# Mutational analysis of a nanobody against a Bacteroidota ATPase domain

An arginine on a strand of the target meets the starting nanobody in several ways at once: by backbone pairing, side-chain packing and a salt bridge. It belongs to an ATPase AAA-type core domain-containing protein from unclassified Bacteroidota, at a site that also takes in helices and a loop. All structures and binding outcomes here are computed rather than measured.

Target sequence: MSLLSSSRDASSKDVSSAIAYESEAFEQAVDGIDEAIRSGEGAAFFFVGASQEEKQEGLMRLSTPQELNLHRFRVPNLLGERLVETQGHLREAFDHADEGAAVLFFDEADVLFDPSYAEKAGEEDAALSDYFFDRVEAYPGVAIVCFSSQEYVDRLEGHDADVVVEF

Starting nanobody: QVQLVESGGGLVQAGGSLRLSCTASGYIRGIEYMAWYRQAPGKERELVAAIVSDGSTLYADSVKGRFTISRDNTKNTVSLQMDSLKPEDTAVYYCNAFITGGRFNAERLFWGQGTQVTVSS

Numbering is sequential along each chain, with no antibody scheme. The binder's CDR3 loop runs along the target strand from Leu70 to Phe73, which carries that arginine, Arg72, while CDR1 and the framework face the helix bearing Gln56 and Met60. Each set of mutations is made in the working design, the best nanobody so far.

## Phe104 to leucine, Leu109 to tyrosine

With leucine in place of Phe104 and tyrosine in place of Leu109, predicted binding falls far below the starting design's. These CDR3 residues originally rest on the target, Phe104 against Leu78, His89 and Glu92, and Leu109 against Leu70. The variant cannot be placed reliably, and neither mutation can be blamed alone.

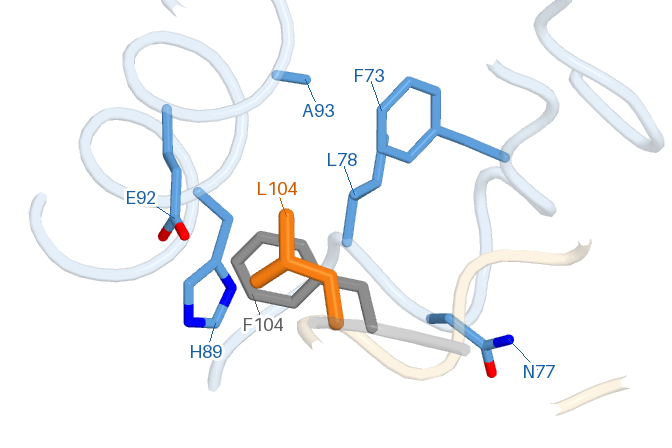
Leucine (new, orange) in place of Phe104 (old, gray), near target Leu78, His89 and Glu92 (blue). Throughout, dashed lines are the polar contacts of just the one model drawn; the discussion ignores those that don't recur across predictions.

## Leu58 to histidine, Glu107 to tyrosine

Given histidine in place of Leu58 and tyrosine in place of Glu107, the nanobody is expected to bind far less readily. Leu58, in CDR2, has no stable contact, whereas Glu107, in CDR3, forms the salt bridge with target Arg72. Exchanging that charge for a bulky ring may be costly, but the modelled complex is too uncertain to tell.

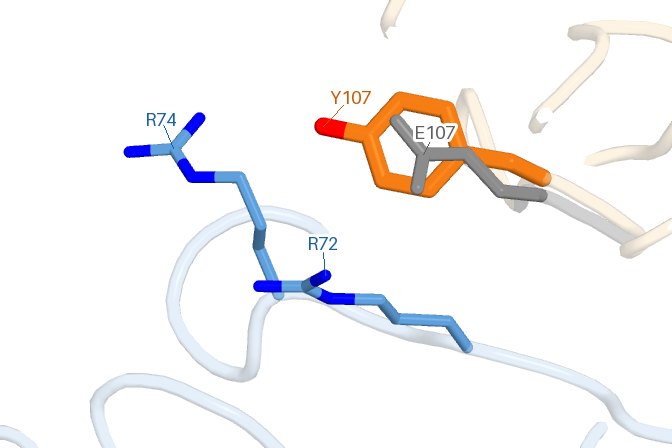
Tyrosine in place of Glu107, with target Arg72 and Arg74.

## Arg103 to tyrosine, Leu109 to tyrosine

Tyrosine in place of both Arg103 and Leu109 greatly weakens the predicted interaction. Arg103, in CDR3, forms a salt bridge with target Glu92 that a neutral tyrosine cannot reproduce. No dependable binding mode emerges. Tyr109 recurs from the first design, which makes it suspect without isolating its effect.

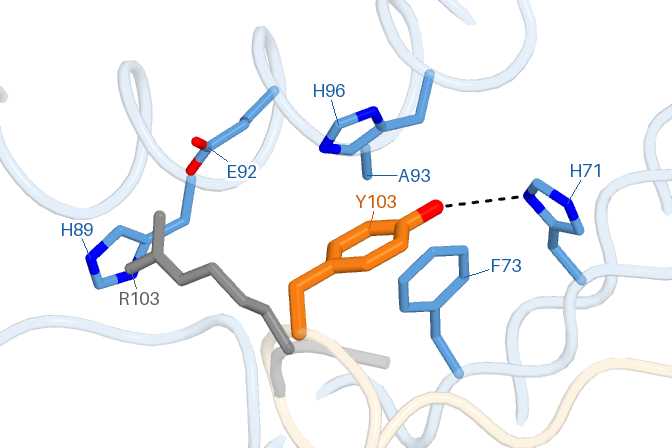
Tyrosine in place of Arg103, near target His89, Glu92 and His96.

## Phe98 to threonine, Arg108 to asparagine

The design with threonine in place of Phe98 and asparagine in place of Arg108 badly underperforms the start in computed binding. In the original CDR3, Phe98 lies against target Gln56, Leu59, Leu70 and Arg72, and Arg108 against His71. Shorter polar side chains plausibly sacrifice this packing, though the variant's position is unresolved.

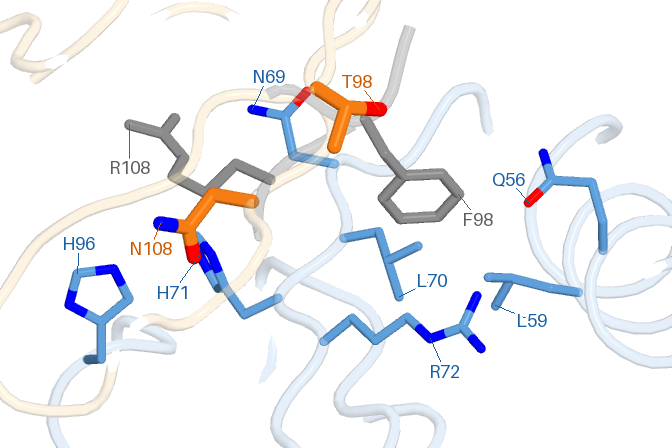
Threonine in place of Phe98 and asparagine in place of Arg108, near target Leu59, Leu70, His71 and Arg72.

## Leu58 to lysine

With lysine in place of Leu58, the nanobody is predicted to bind far more readily. This previously idle CDR2 position now forms salt bridges with Glu53 and Glu57 on the target helix, and binder Phe104 gains contact with target Phe73. A long, positive side chain appears well matched to the acidic patch. This becomes the working design.

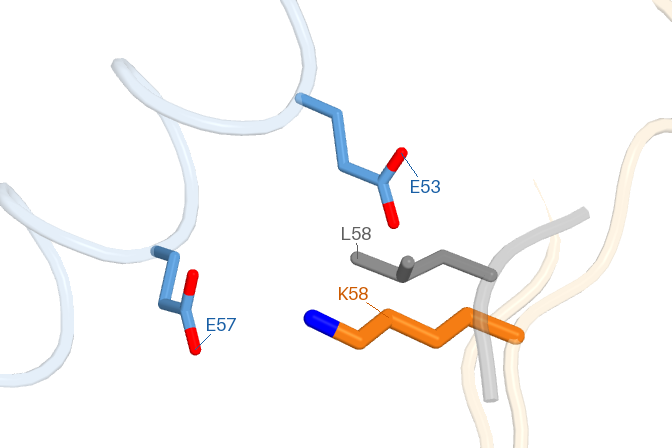
Lysine in place of Leu58, with target Glu53 and Glu57.

## Tyr33 to phenylalanine, Glu107 to glutamine

Phenylalanine in place of Tyr33, together with glutamine in place of Glu107, weakens the modelled interaction. The CDR1 ring keeps target Gln56 and adds Met60, while Gln107 offers target Arg72 a hydrogen bond instead of a salt bridge. The nanobody also shifts, and its Lys58 loses target Glu53. Reduced charge pairing may outweigh the new contacts.

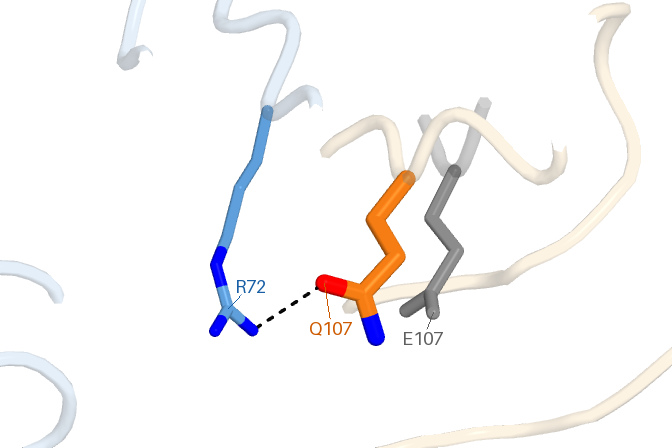
Glutamine in place of Glu107, with target Arg72.

## Glu107 to glutamine

On its own, glutamine in place of Glu107 underperforms the working design in predicted binding. The backbone hydrogen bond to target Arg72 survives, but the salt bridge and packing disappear. In this background the side chain's hold on Arg72 seems to matter, and Glu107 stays.

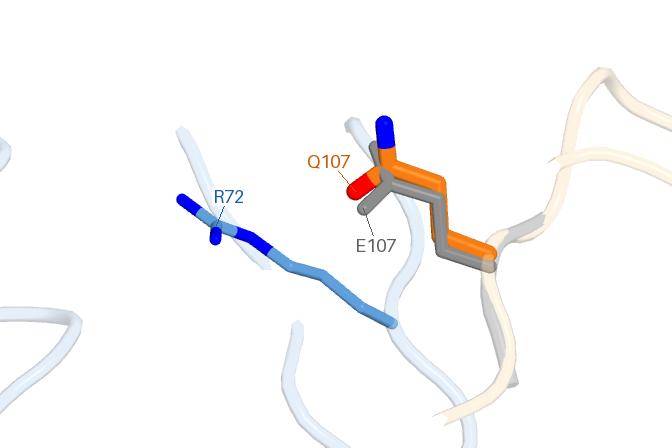
Target Arg72 beside glutamine in place of Glu107.

## Thr57 to lysine, Phe98 to leucine

Carrying lysine in place of Thr57 and leucine in place of Phe98, the nanobody is expected to bind more readily. Local contacts do not explain this: CDR2 position 57 has no lasting partner before or after, and Leu98 only grazes target Leu59, Leu70 and Arg72.

The benefit may lie in rearrangement nearby. Binder Glu32 gains a hydrogen bond to target Gln56, Tyr33 moves from Gln56 to Met60, and Tyr37 trades packing on Met60 for a hydrogen bond to its backbone. Both mutations are carried forward.

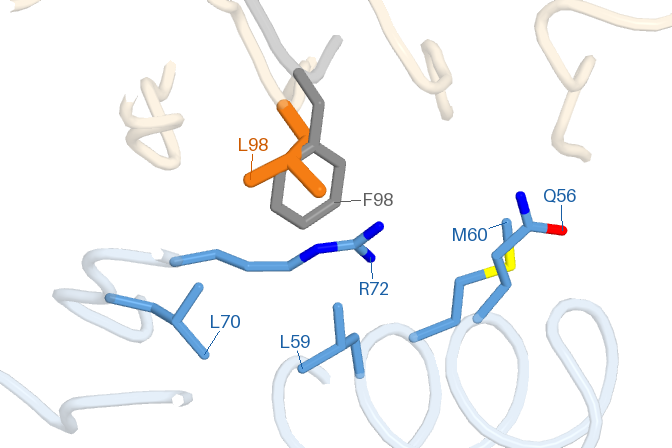
Leucine in place of Phe98, near target Gln56, Leu59, Met60, Leu70 and Arg72.

## Val52 to serine, Asn96 to histidine

Serine in place of Val52 and histidine in place of Asn96 sharply weaken the computed interaction. In CDR2, serine loses valine's contact with target Gln56, while CDR3 position 96 only brushes target Ser63 either way. Binder Glu32 also releases Gln56, and Ala50 leaves Met60. A looser fit on the helix is a likely cause.

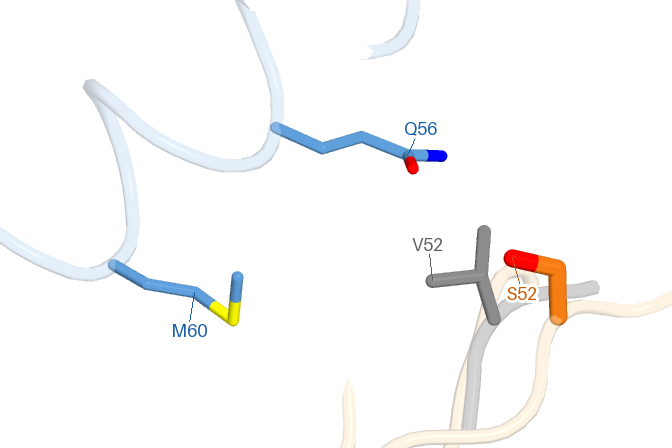
Serine in place of Val52, with target Gln56 and Met60.

## Phe104 to methionine, Glu107 to glutamine

With methionine in place of Phe104 and glutamine in place of Glu107, predicted binding falls far short of the working design's. Methionine still reaches target Leu78, His89 and Glu92, but the packing and backbone hydrogen bond with Asn77 are lost. Gln107 forfeits salt bridges to target Arg72 and Arg74. Either loss could contribute.

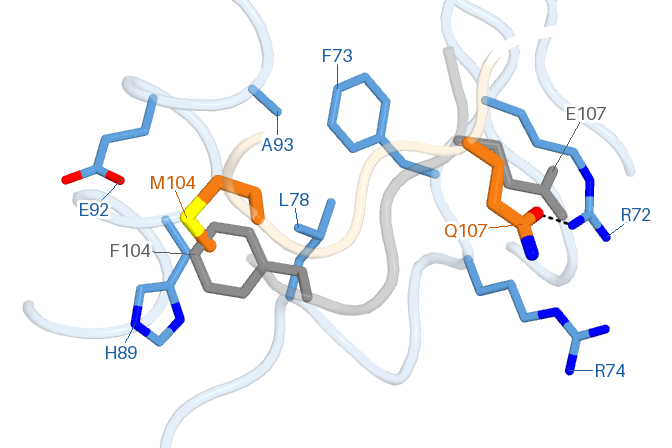
Methionine in place of Phe104 and glutamine in place of Glu107, near target Arg72, Arg74, Leu78 and His89.

## Ser56 to asparagine, Glu107 to glutamine

Given asparagine in place of Ser56 and glutamine in place of Glu107, the nanobody binds more readily in the prediction. CDR2 position 56 makes no consistent contact in either form. Gln107 again gives up the salt bridges, while keeping backbone pairing and packing with target Arg72.

This time, however, binder Glu32 forms its own salt bridge with Arg72, which may compensate. Asn56 presumably acts indirectly, by a route the contacts do not reveal. Both mutations enter the working design.

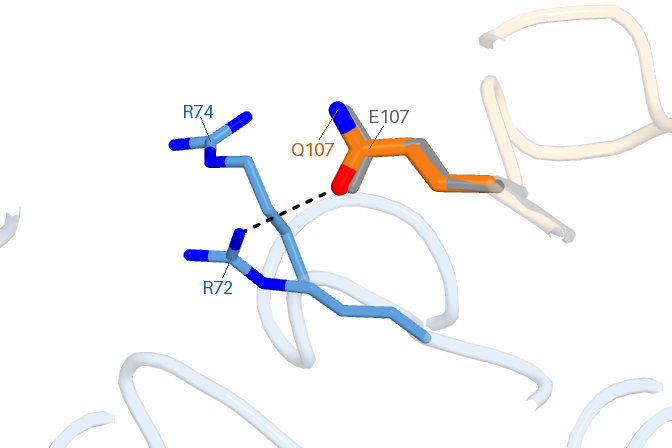
Glutamine in place of Glu107, with target Arg72 and Arg74.

## Tyr33 to valine

Valine in place of Tyr33 greatly weakens the predicted interaction. The smaller residue touches target Gln56 instead of Met60, the nanobody shifts, and neighbouring Glu32 loses its bonds to target Gln56 and Arg72. Since the Phe33 design also shifts, tyrosine itself may help set the binder's orientation.

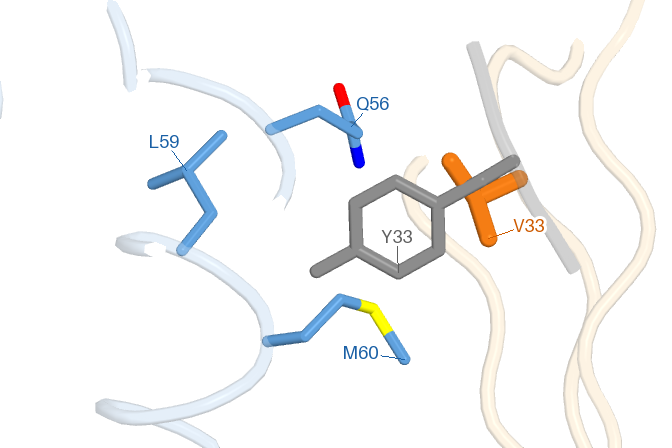
Valine in place of Tyr33, near target Gln56, Leu59 and Met60.

## Val52 to histidine

The design with histidine in place of Val52 trails the working design by a wide margin in modelled binding. Histidine still meets target Gln56, but the nanobody moves, breaking the bonds from its Glu32 to Gln56 and Arg72 and from its Tyr37 to Met60. Taken with the serine design, this suggests a space suited to a compact, nonpolar residue.

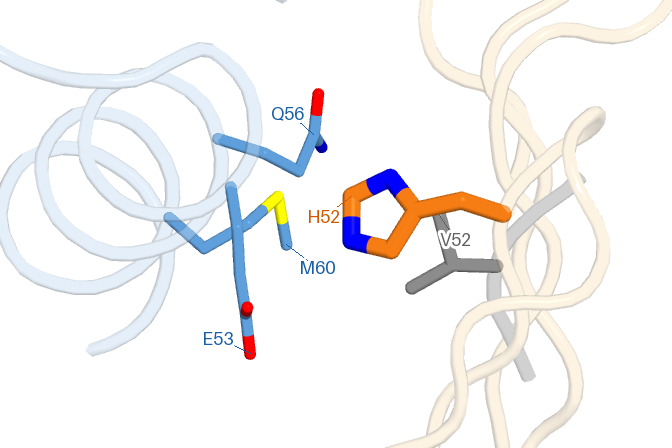
Histidine in place of Val52, near target Glu53, Gln56 and Met60.

## Arg103 to glycine, Phe104 to asparagine

With glycine in place of Arg103 and asparagine in place of Phe104, the nanobody is expected to bind far less readily. Glycine abolishes the salt bridge to target Glu92. Asparagine merely skims Glu92, whereas phenylalanine also nestles against Phe73, Asn77, Leu78 and His89. The binder shifts, consistent with CDR3 losing an anchor.

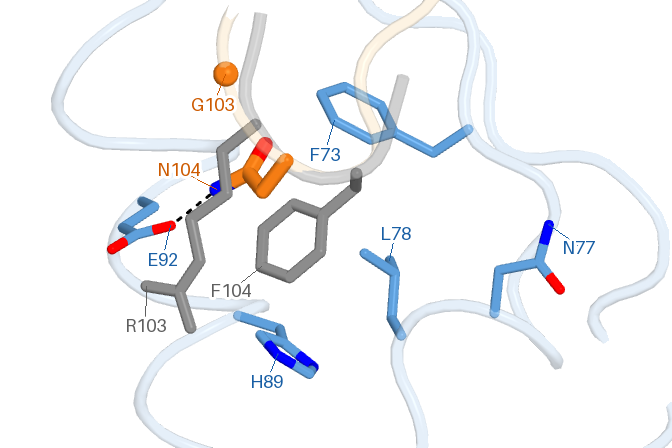
Glycine in place of Arg103 and asparagine in place of Phe104, near target Phe73, Leu78, His89 and Glu92.

## Leu109 to methionine

Methionine in place of Leu109 leaves the predicted interaction essentially unchanged. Both residues lie against target Leu68 and Leu70 and pair with the Leu70 backbone. The position seems to accept a hydrophobic chain of similar size, though perhaps not tyrosine's ring. The working design keeps leucine.

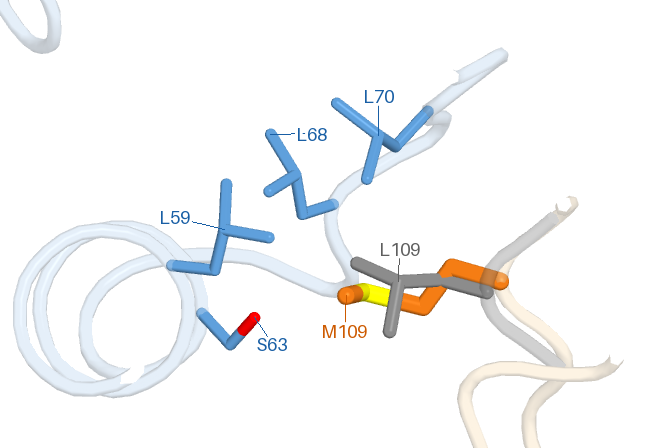
Methionine in place of Leu109, near target Leu59, Ser63, Leu68 and Leu70.

## The resulting nanobody

The best design carries Asn56, Lys57, Lys58, Leu98 and Gln107. Its interface is modelled with confidence, and its predicted binding far exceeds that of the start.

Final sequence: QVQLVESGGGLVQAGGSLRLSCTASGYIRGIEYMAWYRQAPGKERELVAAIVSDGNKKYADSVKGRFTISRDNTKNTVSLQMDSLKPEDTAVYYCNALITGGRFNAQRLFWGQGTQVTVSS

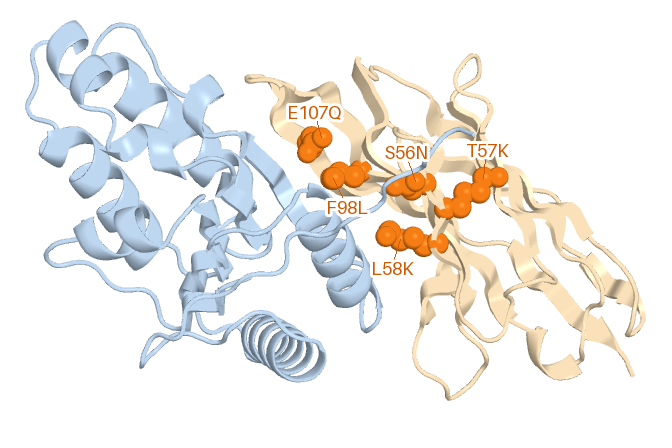
The whole final complex, with the target pale blue, the binder pale orange and the side chains that differ from the start as orange spheres.

## What this target asks of a binder

The predictions favor charges that complement the target's acidic residues. Binder Lys58 opposite Glu53 and Glu57 is the only gain traced to a single mutation, while Arg103 pairs with Glu92 and framework Arg45 with Glu67. Target Arg72 appears to want an acidic partner, supplied by either Glu107 or Glu32.

They also favor close packing: Tyr33 and a compact Val52 against the target helix, an aromatic Phe104 beside target Leu78 and His89, and leucine or methionine at 109, with the backbones of positions 107 and 109 paired to the target strand. Leucine can serve at position 98, at least alongside Lys57.

The clearest changes to avoid are valine at 33, histidine at 52 and leaving target Arg72 without a countercharge. Replacing Arg103 or Phe104, or introducing Ser52, Thr98 or Tyr109, is also disfavored, although that evidence comes only from paired mutations.